# Side-chain edits in a minibinder against a DUF4124 domain-containing protein

The target, a DUF4124 domain-containing protein: MRTFFQKALTKRAHTSLFSKSLLGLLLALQIGQLSANTDNKPAWYRYYDKNGVANISSNVTPNHIRYGYEALDRNMQVIQRARPYNSETDARQAPQRAAQARQREQDLKLKQAYTNSHIATQQRDNALAHIKKQIAFQQEQLKQLQNDRIVFKRQEMEYLRKVKPVPEQLKNNLNNNLTNLNQKRQQIQSLQTSYRKTQAEYDRIITRLKALE

The starting minibinder, 63 residues long: MKRIRMSDEVFERAMAEIERRLNGGFFDPDDFDLGEPLAKFREAVAEAERIFRRAFDEDQRAA

Folding the sequences together gives this model.
């Protein structure tokens, strides 16, 4: 059991490292090929400005970076090319790229948790049905407490009707009953709030999942 | 001479009203919206003492 499990983890880790190494290798190959030819020493660097005019220099200047350039050997043959780079454009796009990446991550988490809008709808209906059953159970408990209060109140009114002191035990029963009634009412209100909150949360999830489908 | 106790008829009438109010709002276990029923029950608890006192005072004045 442990040997099989260890083999599976090793294979997955190796595959993951190979995939990341392959991606990194592809990026490195692009950069490395641009700089790998040392036997053809660059003599000059040429860029073409916005008007198409060639500008040649013995050094790479900021304009060479901005417009992209060609490295030339002493025979004026192109031995390397560099793409244009504009740091102003990259800085302006970075916040937008971060927001898009965050949204994609959130969308993946939703799909991992709920799969699709149909499954999320079923889960919502199940969760709401469960809360509704809890409310129904608490309503039945509340009904019993109400019936108890009617009995205690009738007993109290019999003493008051006869202008007799209400017994201390009956006062306690009425006070305890009222406390229990108030607690049950608060429990039911809390469950109603939970129902509405659960429904709203699932409806937002379902709407987002439908937009991704 | 005069009895200070509430008559049986007035007592039962007051108790019937109190019981009716205390039973309001929670007889339908399939009704999900409990906002109004819960408010009516709270009102009924507060009203019960007033209903009885009013009935008692009126019965004493008639005697």
């Amino acid at each position: 059991m442990r040997t099989f499990f260890q083999k599976a983890l090793t294979k997955r880790a190796h595959t993951s490292l190979f995939s990341k190494s392959l991606l990194g290798l592809l990026l490195a190959l692009q950069i490395g090929q641009l700089s790998a030819n040392t036997d053809n020493k660059p003599a000059w660097y040429r860029y073409y400005d916005k008007n198409g005019v060639a500008n040649i220099s013995s050094n790479v200047t900021p304009n060479h970076i901005r417009y992209g350039y060609e490295a030339l050997d002493r025979n004026m043959q192109v031995i390397q090319r560099a793409r244009p780079y504009n740091s102003e454009t990259d800085a302006r796009q970075a916040p937008q790229r971060a927001a898009q990446a965050r949204q994609r991550e959130q969308d993946l988490k939703l799909k991992q948790a709920y799969t699709n809008s149909h499954i999320a709808t079923q889960q919502r209906d199940n969760a709401l049905a469960h809360i509704k059953k809890q409310i129904a159970f608490q309503q039945e408990q509340l009904k019993q407490l109400q019936n108890d209060r009617i009995v205690f109140k009738r007993q109290e009114m019999e003493y008051l009707r006869k202008v007799k002191p209400v017994p201390e035990q009956l006062k306690n029963n009425l006070n305890n009953n009222l406390t229990n009634l108030n607690q049950k009412r608060q429990q039911i209100q809390s469950l109603q709030t939970s129902y509405r909150k659960t429904q709203a949360e699932y409806d937002r999830i379902i709407t987002r999942l439908k937009a991704l489908e | 001479m005069k009895r200070i106790r509430m008559s049986d008829e007035v007592f039962e009438r007051a108790m019937a009203e109190i019981e009716r109010r205390l039973n309001g709002g929670f007889f339908d276990p399939d009704d999900f919206d409990l906002g109004e029923p819960l408010a009516k029950f709270r009102e009924a608890v507060a009203e019960a003492e007033r209903i009885f006192r009013r009935a008692f005072d009126e019965d004493q004045r008639a005697a």

The site was a largely helical surface between target residues Lys132 and Arg196, where hydrophobic residues such as Leu142, Ile150 and Met157 lay among glutamines, lysines and arginines. The binder faced it with two helices, their connecting loop and its N-terminal segment.

All structures and effects described here came from computation, not from experiment. Each round edited the best design so far, the incumbent, and was compared with it.

## Round 1: leucine 22 to serine, phenylalanine 32 to tryptophan

Binder Leu22 rested against target Ile150, while Phe32, in the connecting loop, touched target Lys132, Ile135 and Tyr195. Predicted affinity fell, and the edits were dropped. No reliable pose emerged. Serine may have given up hydrophobic contact, or tryptophan may have fitted poorly.

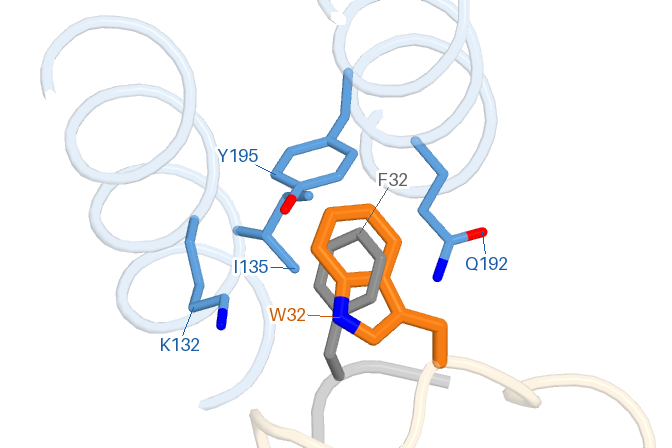
Phenylalanine 32 to tryptophan, with the old side chain gray, the new one orange, and target Lys132, Ile135, Gln192 and Tyr195 blue. Here and below, any dashes link polar atoms that lie close in one sampled model; a bond that most other predictions lack is treated as absent in the text.

## Round 2: phenylalanine 32 to aspartate, alanine 48 to serine

Phe32 lay against the target patch around Tyr195, and Ala48, in the second helix, grazed target Met157. The variant scored about level with the incumbent, which stayed. The Asp32 backbone hydrogen-bonded to target Gln192 and Arg196, and binder Phe27 reached target Gln139 and Ile188, perhaps compensating for the missing ring.

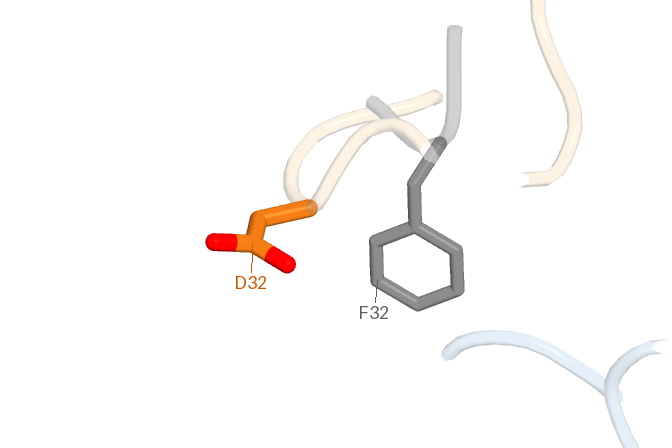
Phenylalanine 32 to aspartate, with the old binder laid onto the new pose.

## Round 3: glycine 24 to proline, phenylalanine 41 to methionine

Gly24 had no lasting contact, whereas Phe41 touched target Gln146 and Leu181. The pair was predicted to be harmless but was not kept. Pro24 met target Gln146, and Met41 lay against Leu142, Gln146 and Arg185, suggesting that a flexible hydrophobic chain could stand in for the ring.

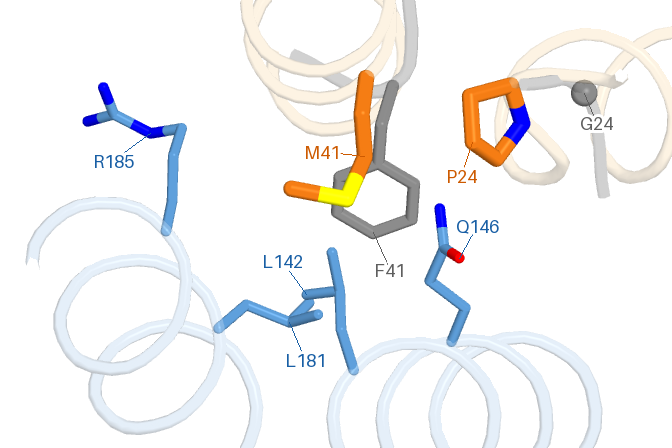
Phenylalanine 41 to methionine and glycine 24 to proline, with target Leu142, Gln146, Leu181 and Arg185.

## Round 4: aspartate 33 to serine, alanine 48 to valine

Asp33 only brushed target Gln192, as Ala48 did Met157. Predicted affinity decreased sharply, and the incumbent stood. The variant could not be placed with confidence, and such light contacts did not explain the loss. Branched valine may have suited the helix less than alanine or serine, but its effect was not isolated.

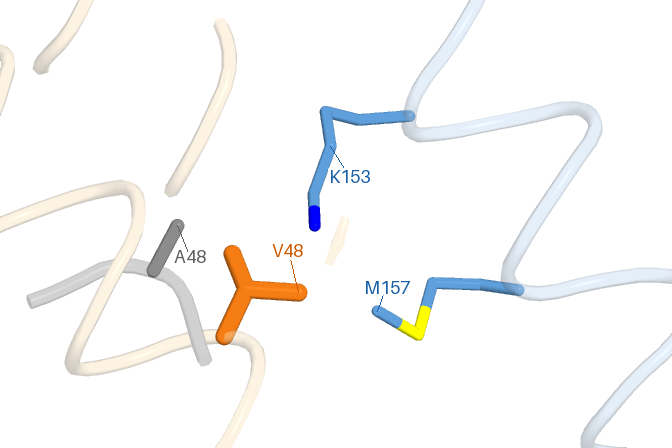
Alanine 48 to valine, near target Lys153 and Met157.

## Round 5: phenylalanine 27 to valine, arginine 42 to glutamate

Phe27 made no consistent contact, and Arg42 sat near the like charge of target Arg185. Predicted affinity rose, and this variant became the incumbent. Val27 nestled against target Leu142 and Lys143, and the backbones of binder Gly25 and Val27 hydrogen-bonded to Gln146. Glu42 had no steady partner in this model. Better loop seating, relief of repulsion or both could have contributed.

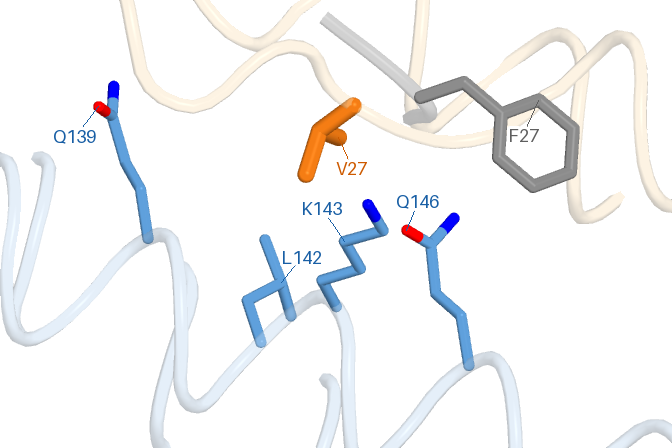
Phenylalanine 27 to valine, with the old binder laid onto the new pose beside target Gln139, Leu142, Lys143 and Gln146.

## Round 6: phenylalanine 52 to tryptophan

Phe52, in the second helix, contacted target Met157, Leu160 and Arg161. The variant was expected to be a much weaker binder and was discarded. Trp52 no longer touched Arg161, while binder Ile18 and Phe56 lost target Met157 and Val163, respectively. The larger ring probably disturbed a closely fitted cluster.

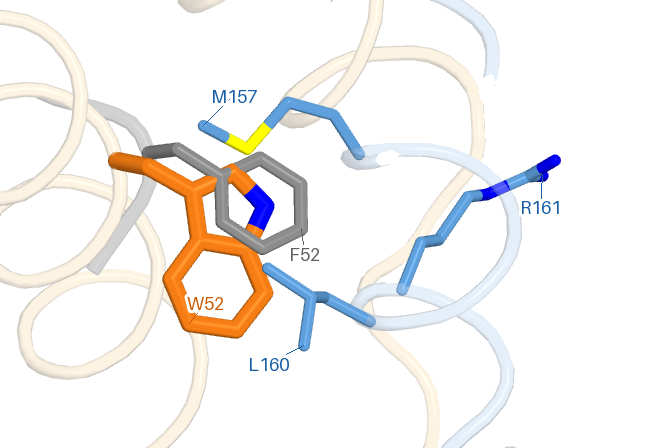
Phenylalanine 52 to tryptophan, with target Met157, Leu160 and Arg161.

## Round 7: aspartate 30 to leucine, phenylalanine 41 to asparagine

Asp30 had no stable contact, while Phe41 now lay across target Gln146, Arg149 and Ile150. The pair scored far below the incumbent and was dropped. There was no dependable pose to inspect. Since methionine had been tolerated at position 41, small, polar asparagine plausibly removed needed packing, although Leu30 may also have mattered.

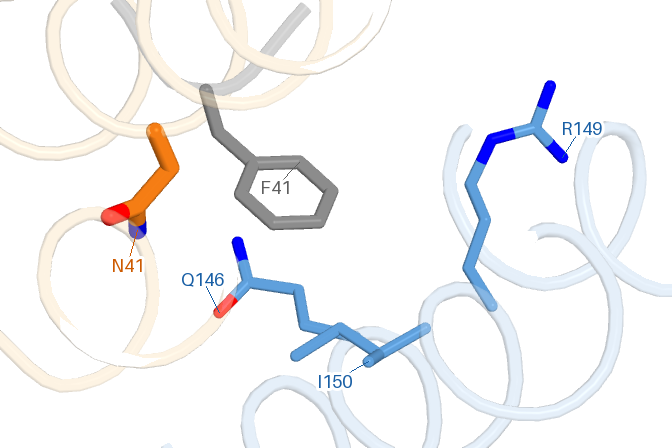
Phenylalanine 41 to asparagine, with target Gln146, Arg149 and Ile150.

## Round 8: glutamate 19 to leucine

Glu19, in the first helix, formed a salt bridge with target Arg154. The edit was predicted to be helpful and was carried forward. Leu19 only skimmed target Ile150 and Arg154, while binder Val27 and Pro29 gained contact with target Gln139. Exposed salt bridges often contribute little, but the contacts did not clearly explain the gain.

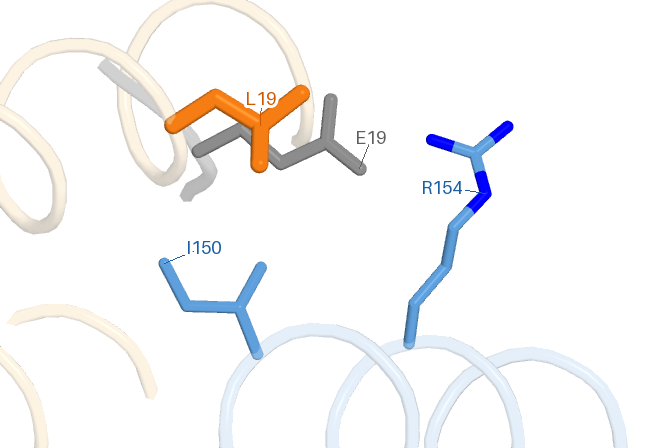
Glutamate 19 to leucine, with target Ile150 and Arg154.

## Round 9: aspartate 8 to glutamine, leucine 34 to tryptophan

Asp8 made a salt bridge with target Arg161, and Leu34 touched target Gln192, Tyr195 and Arg196. Predicted affinity fell steeply, so neither edit was kept. Gln8 offered Arg161 only a hydrogen bond. Trp34 shifted to target Gln139, Leu142 and Ile188, and the neighboring backbone lost its bonds to Gln192. Either the lost charge or the rearranged loop could have been responsible.

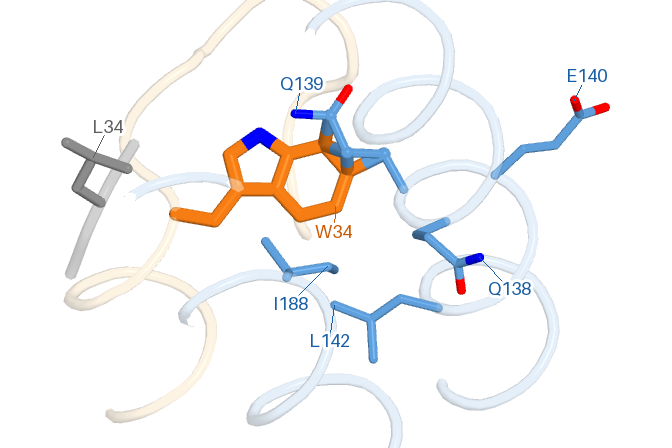
Leucine 34 to tryptophan, with the old binder laid onto the new pose near target Gln139, Leu142 and Ile188.

## Round 10: arginine 5 to proline, glutamate 36 to aspartate

Arg5 lay close to the positive charge of target Arg161, while Glu36 paired with target Arg185 and hydrogen-bonded to Gln189. Predicted affinity increased, giving a new incumbent. Pro5 leaned on target Lys162, binder Met6 gained a backbone hydrogen bond to Arg161, and Asp36 preserved the salt bridge. Proline may have eased repulsion and stiffened the N-terminal segment, though neither edit was tested alone.

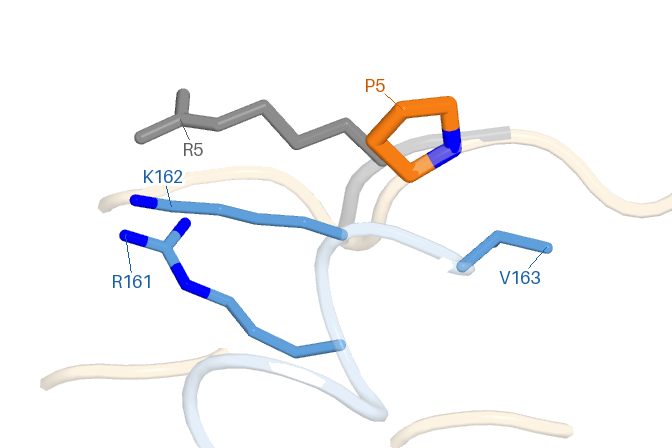
Arginine 5 to proline, with target Arg161, Lys162 and Val163.

## Round 11: phenylalanine 26 to leucine, leucine 34 to tryptophan

Phe26 covered target Lys143, Gln146, Asn147 and Ile150, and Leu34 still met Gln192, Tyr195 and Arg196. Predicted affinity hardly moved, and the incumbent remained. Leu26 kept the same partners, and this time Trp34 stayed by Gln192 and Tyr195. That tolerance cast suspicion on Gln8 in round 9, although the surrounding sequence differed.

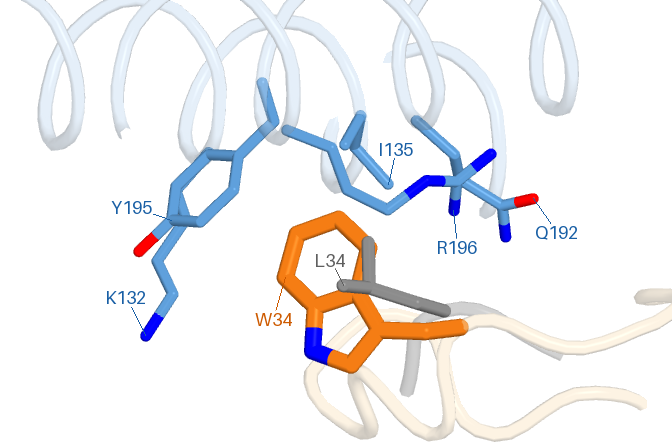
Leucine 34 to tryptophan, with target Lys132, Ile135, Gln192, Tyr195 and Arg196.

## Round 12: methionine 6 to glutamate, phenylalanine 11 to glutamine

Met6 held target Arg161 through packing and backbone hydrogen bonds, and Phe11 touched target Met157, Glu158 and Arg161. Together the edits were predicted to be very harmful and were rejected. Glu6 found no steady partner, Gln11 retained only Arg161, and binder Asp8 lost its salt bridge. Hydrophobic packing around Arg161 probably supported the polar contacts there.

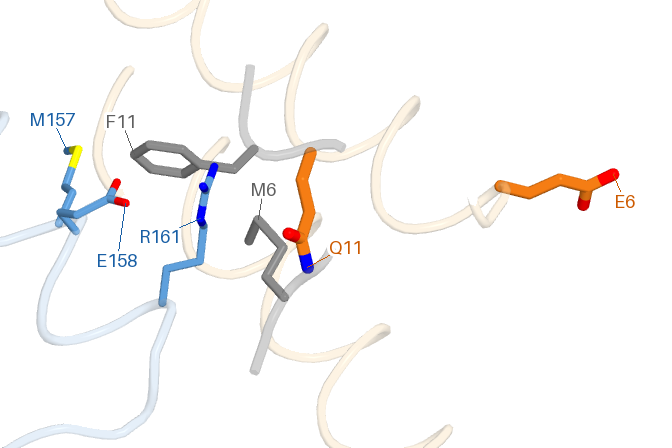
Phenylalanine 11 to glutamine and methionine 6 to glutamate, with target Met157, Glu158 and Arg161.

## Round 13: phenylalanine 26 to tyrosine

Phe26 spanned the target surface from Lys143 to Ile150. The edit left predicted affinity about unchanged and was not adopted. Tyr26 packed similarly and hydrogen-bonded to target Asn147, which perhaps only repaid the cost of taking its hydroxyl out of water.

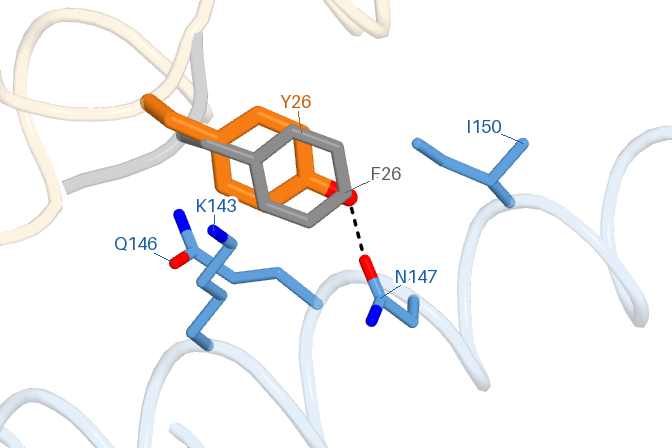
Phenylalanine 26 to tyrosine, with target Lys143, Gln146, Asn147 and Ile150.

## Round 14: phenylalanine 11 to tryptophan, leucine 38 to histidine

Phe11 sat against target Met157, Glu158 and Arg161, and Leu38 against Leu142, Gln146, Leu181 and Arg185. The variant scored alongside the incumbent without replacing it. Trp11 preserved the ring's contacts, suggesting room for a larger aromatic. His38 lost Leu142 but hydrogen-bonded to Gln146, possibly an even trade.

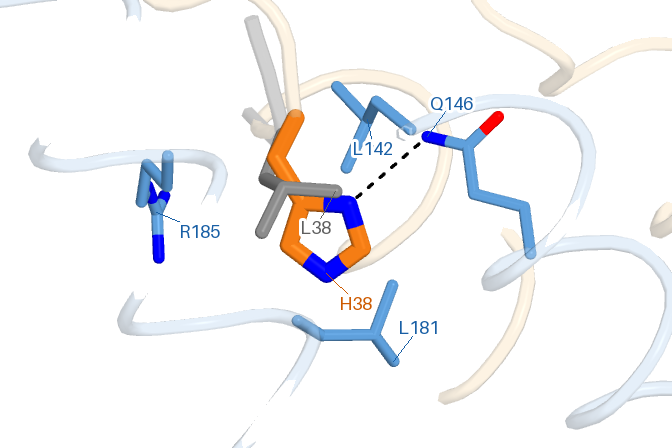
Leucine 38 to histidine, with target Leu142, Gln146, Leu181 and Arg185.

## Round 15: leucine 19 to glutamate, proline 29 to threonine

Leu19 lightly touched target Ile150 and Arg154, while Pro29 rested on Ala136, Gln139, Glu140 and Lys143. Predicted affinity held roughly steady, and the incumbent was retained. Glu19 restored its salt bridge, and Thr29 hydrogen-bonded to target Glu140. Given round 8, threonine may have offset a cost of glutamate, or position 19 may have mattered less in this background.

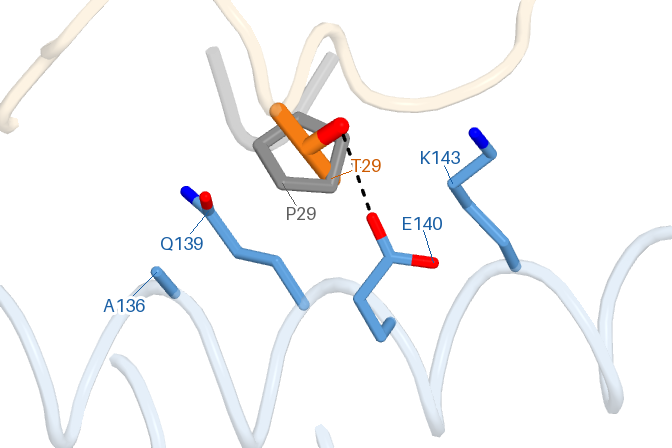
Proline 29 to threonine, with target Ala136, Gln139, Glu140 and Lys143.

## The resulting design

The best design of the series: MKRIPMSDEVFERAMAEILRRLNGGFVDPDDFDLGDPLAKFEEAVAEAERIFRRAFDEDQRAA

It carried arginine 5 to proline, glutamate 19 to leucine, phenylalanine 27 to valine, glutamate 36 to aspartate and arginine 42 to glutamate. It scored far above the start, with a confidently modelled interface in which binder Glu42 now formed a salt bridge with target Arg185.

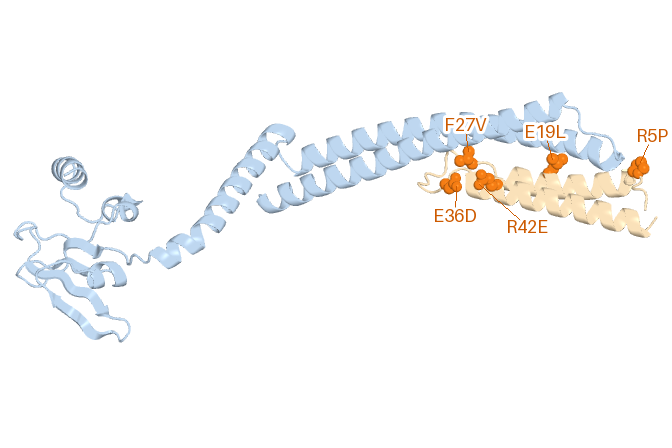
The whole final complex, with the target pale blue, the binder pale orange and side chains that differ from the start as orange spheres.

## What the predictions favored

Around target Met157 and Arg161, the predictions favored hydrophobic binder residues at 6, 11 and 52, with aspartate at 8. Position 11 accepted tryptophan, whereas position 52 strongly preferred phenylalanine.

Near target Gln146 and Ile150, substantial nonpolar surface suited the binder: leucine at 22, phenylalanine, leucine or tyrosine at 26, and phenylalanine or methionine at 41. The best design's loop placed Val27 against target Leu142 and Leu34 against Tyr195, with backbone hydrogen bonds to Gln146 and Gln192. Acidic residues at 36 and 42 complemented target Arg185.

Most of this evidence came from paired edits. Within that limit, the predictions favored avoiding positive charges beside target Arg161 and Arg185, extra bulk at binder position 52, serine at 33 combined with valine at 48, and polar replacements at 6, 11, 22 and 41.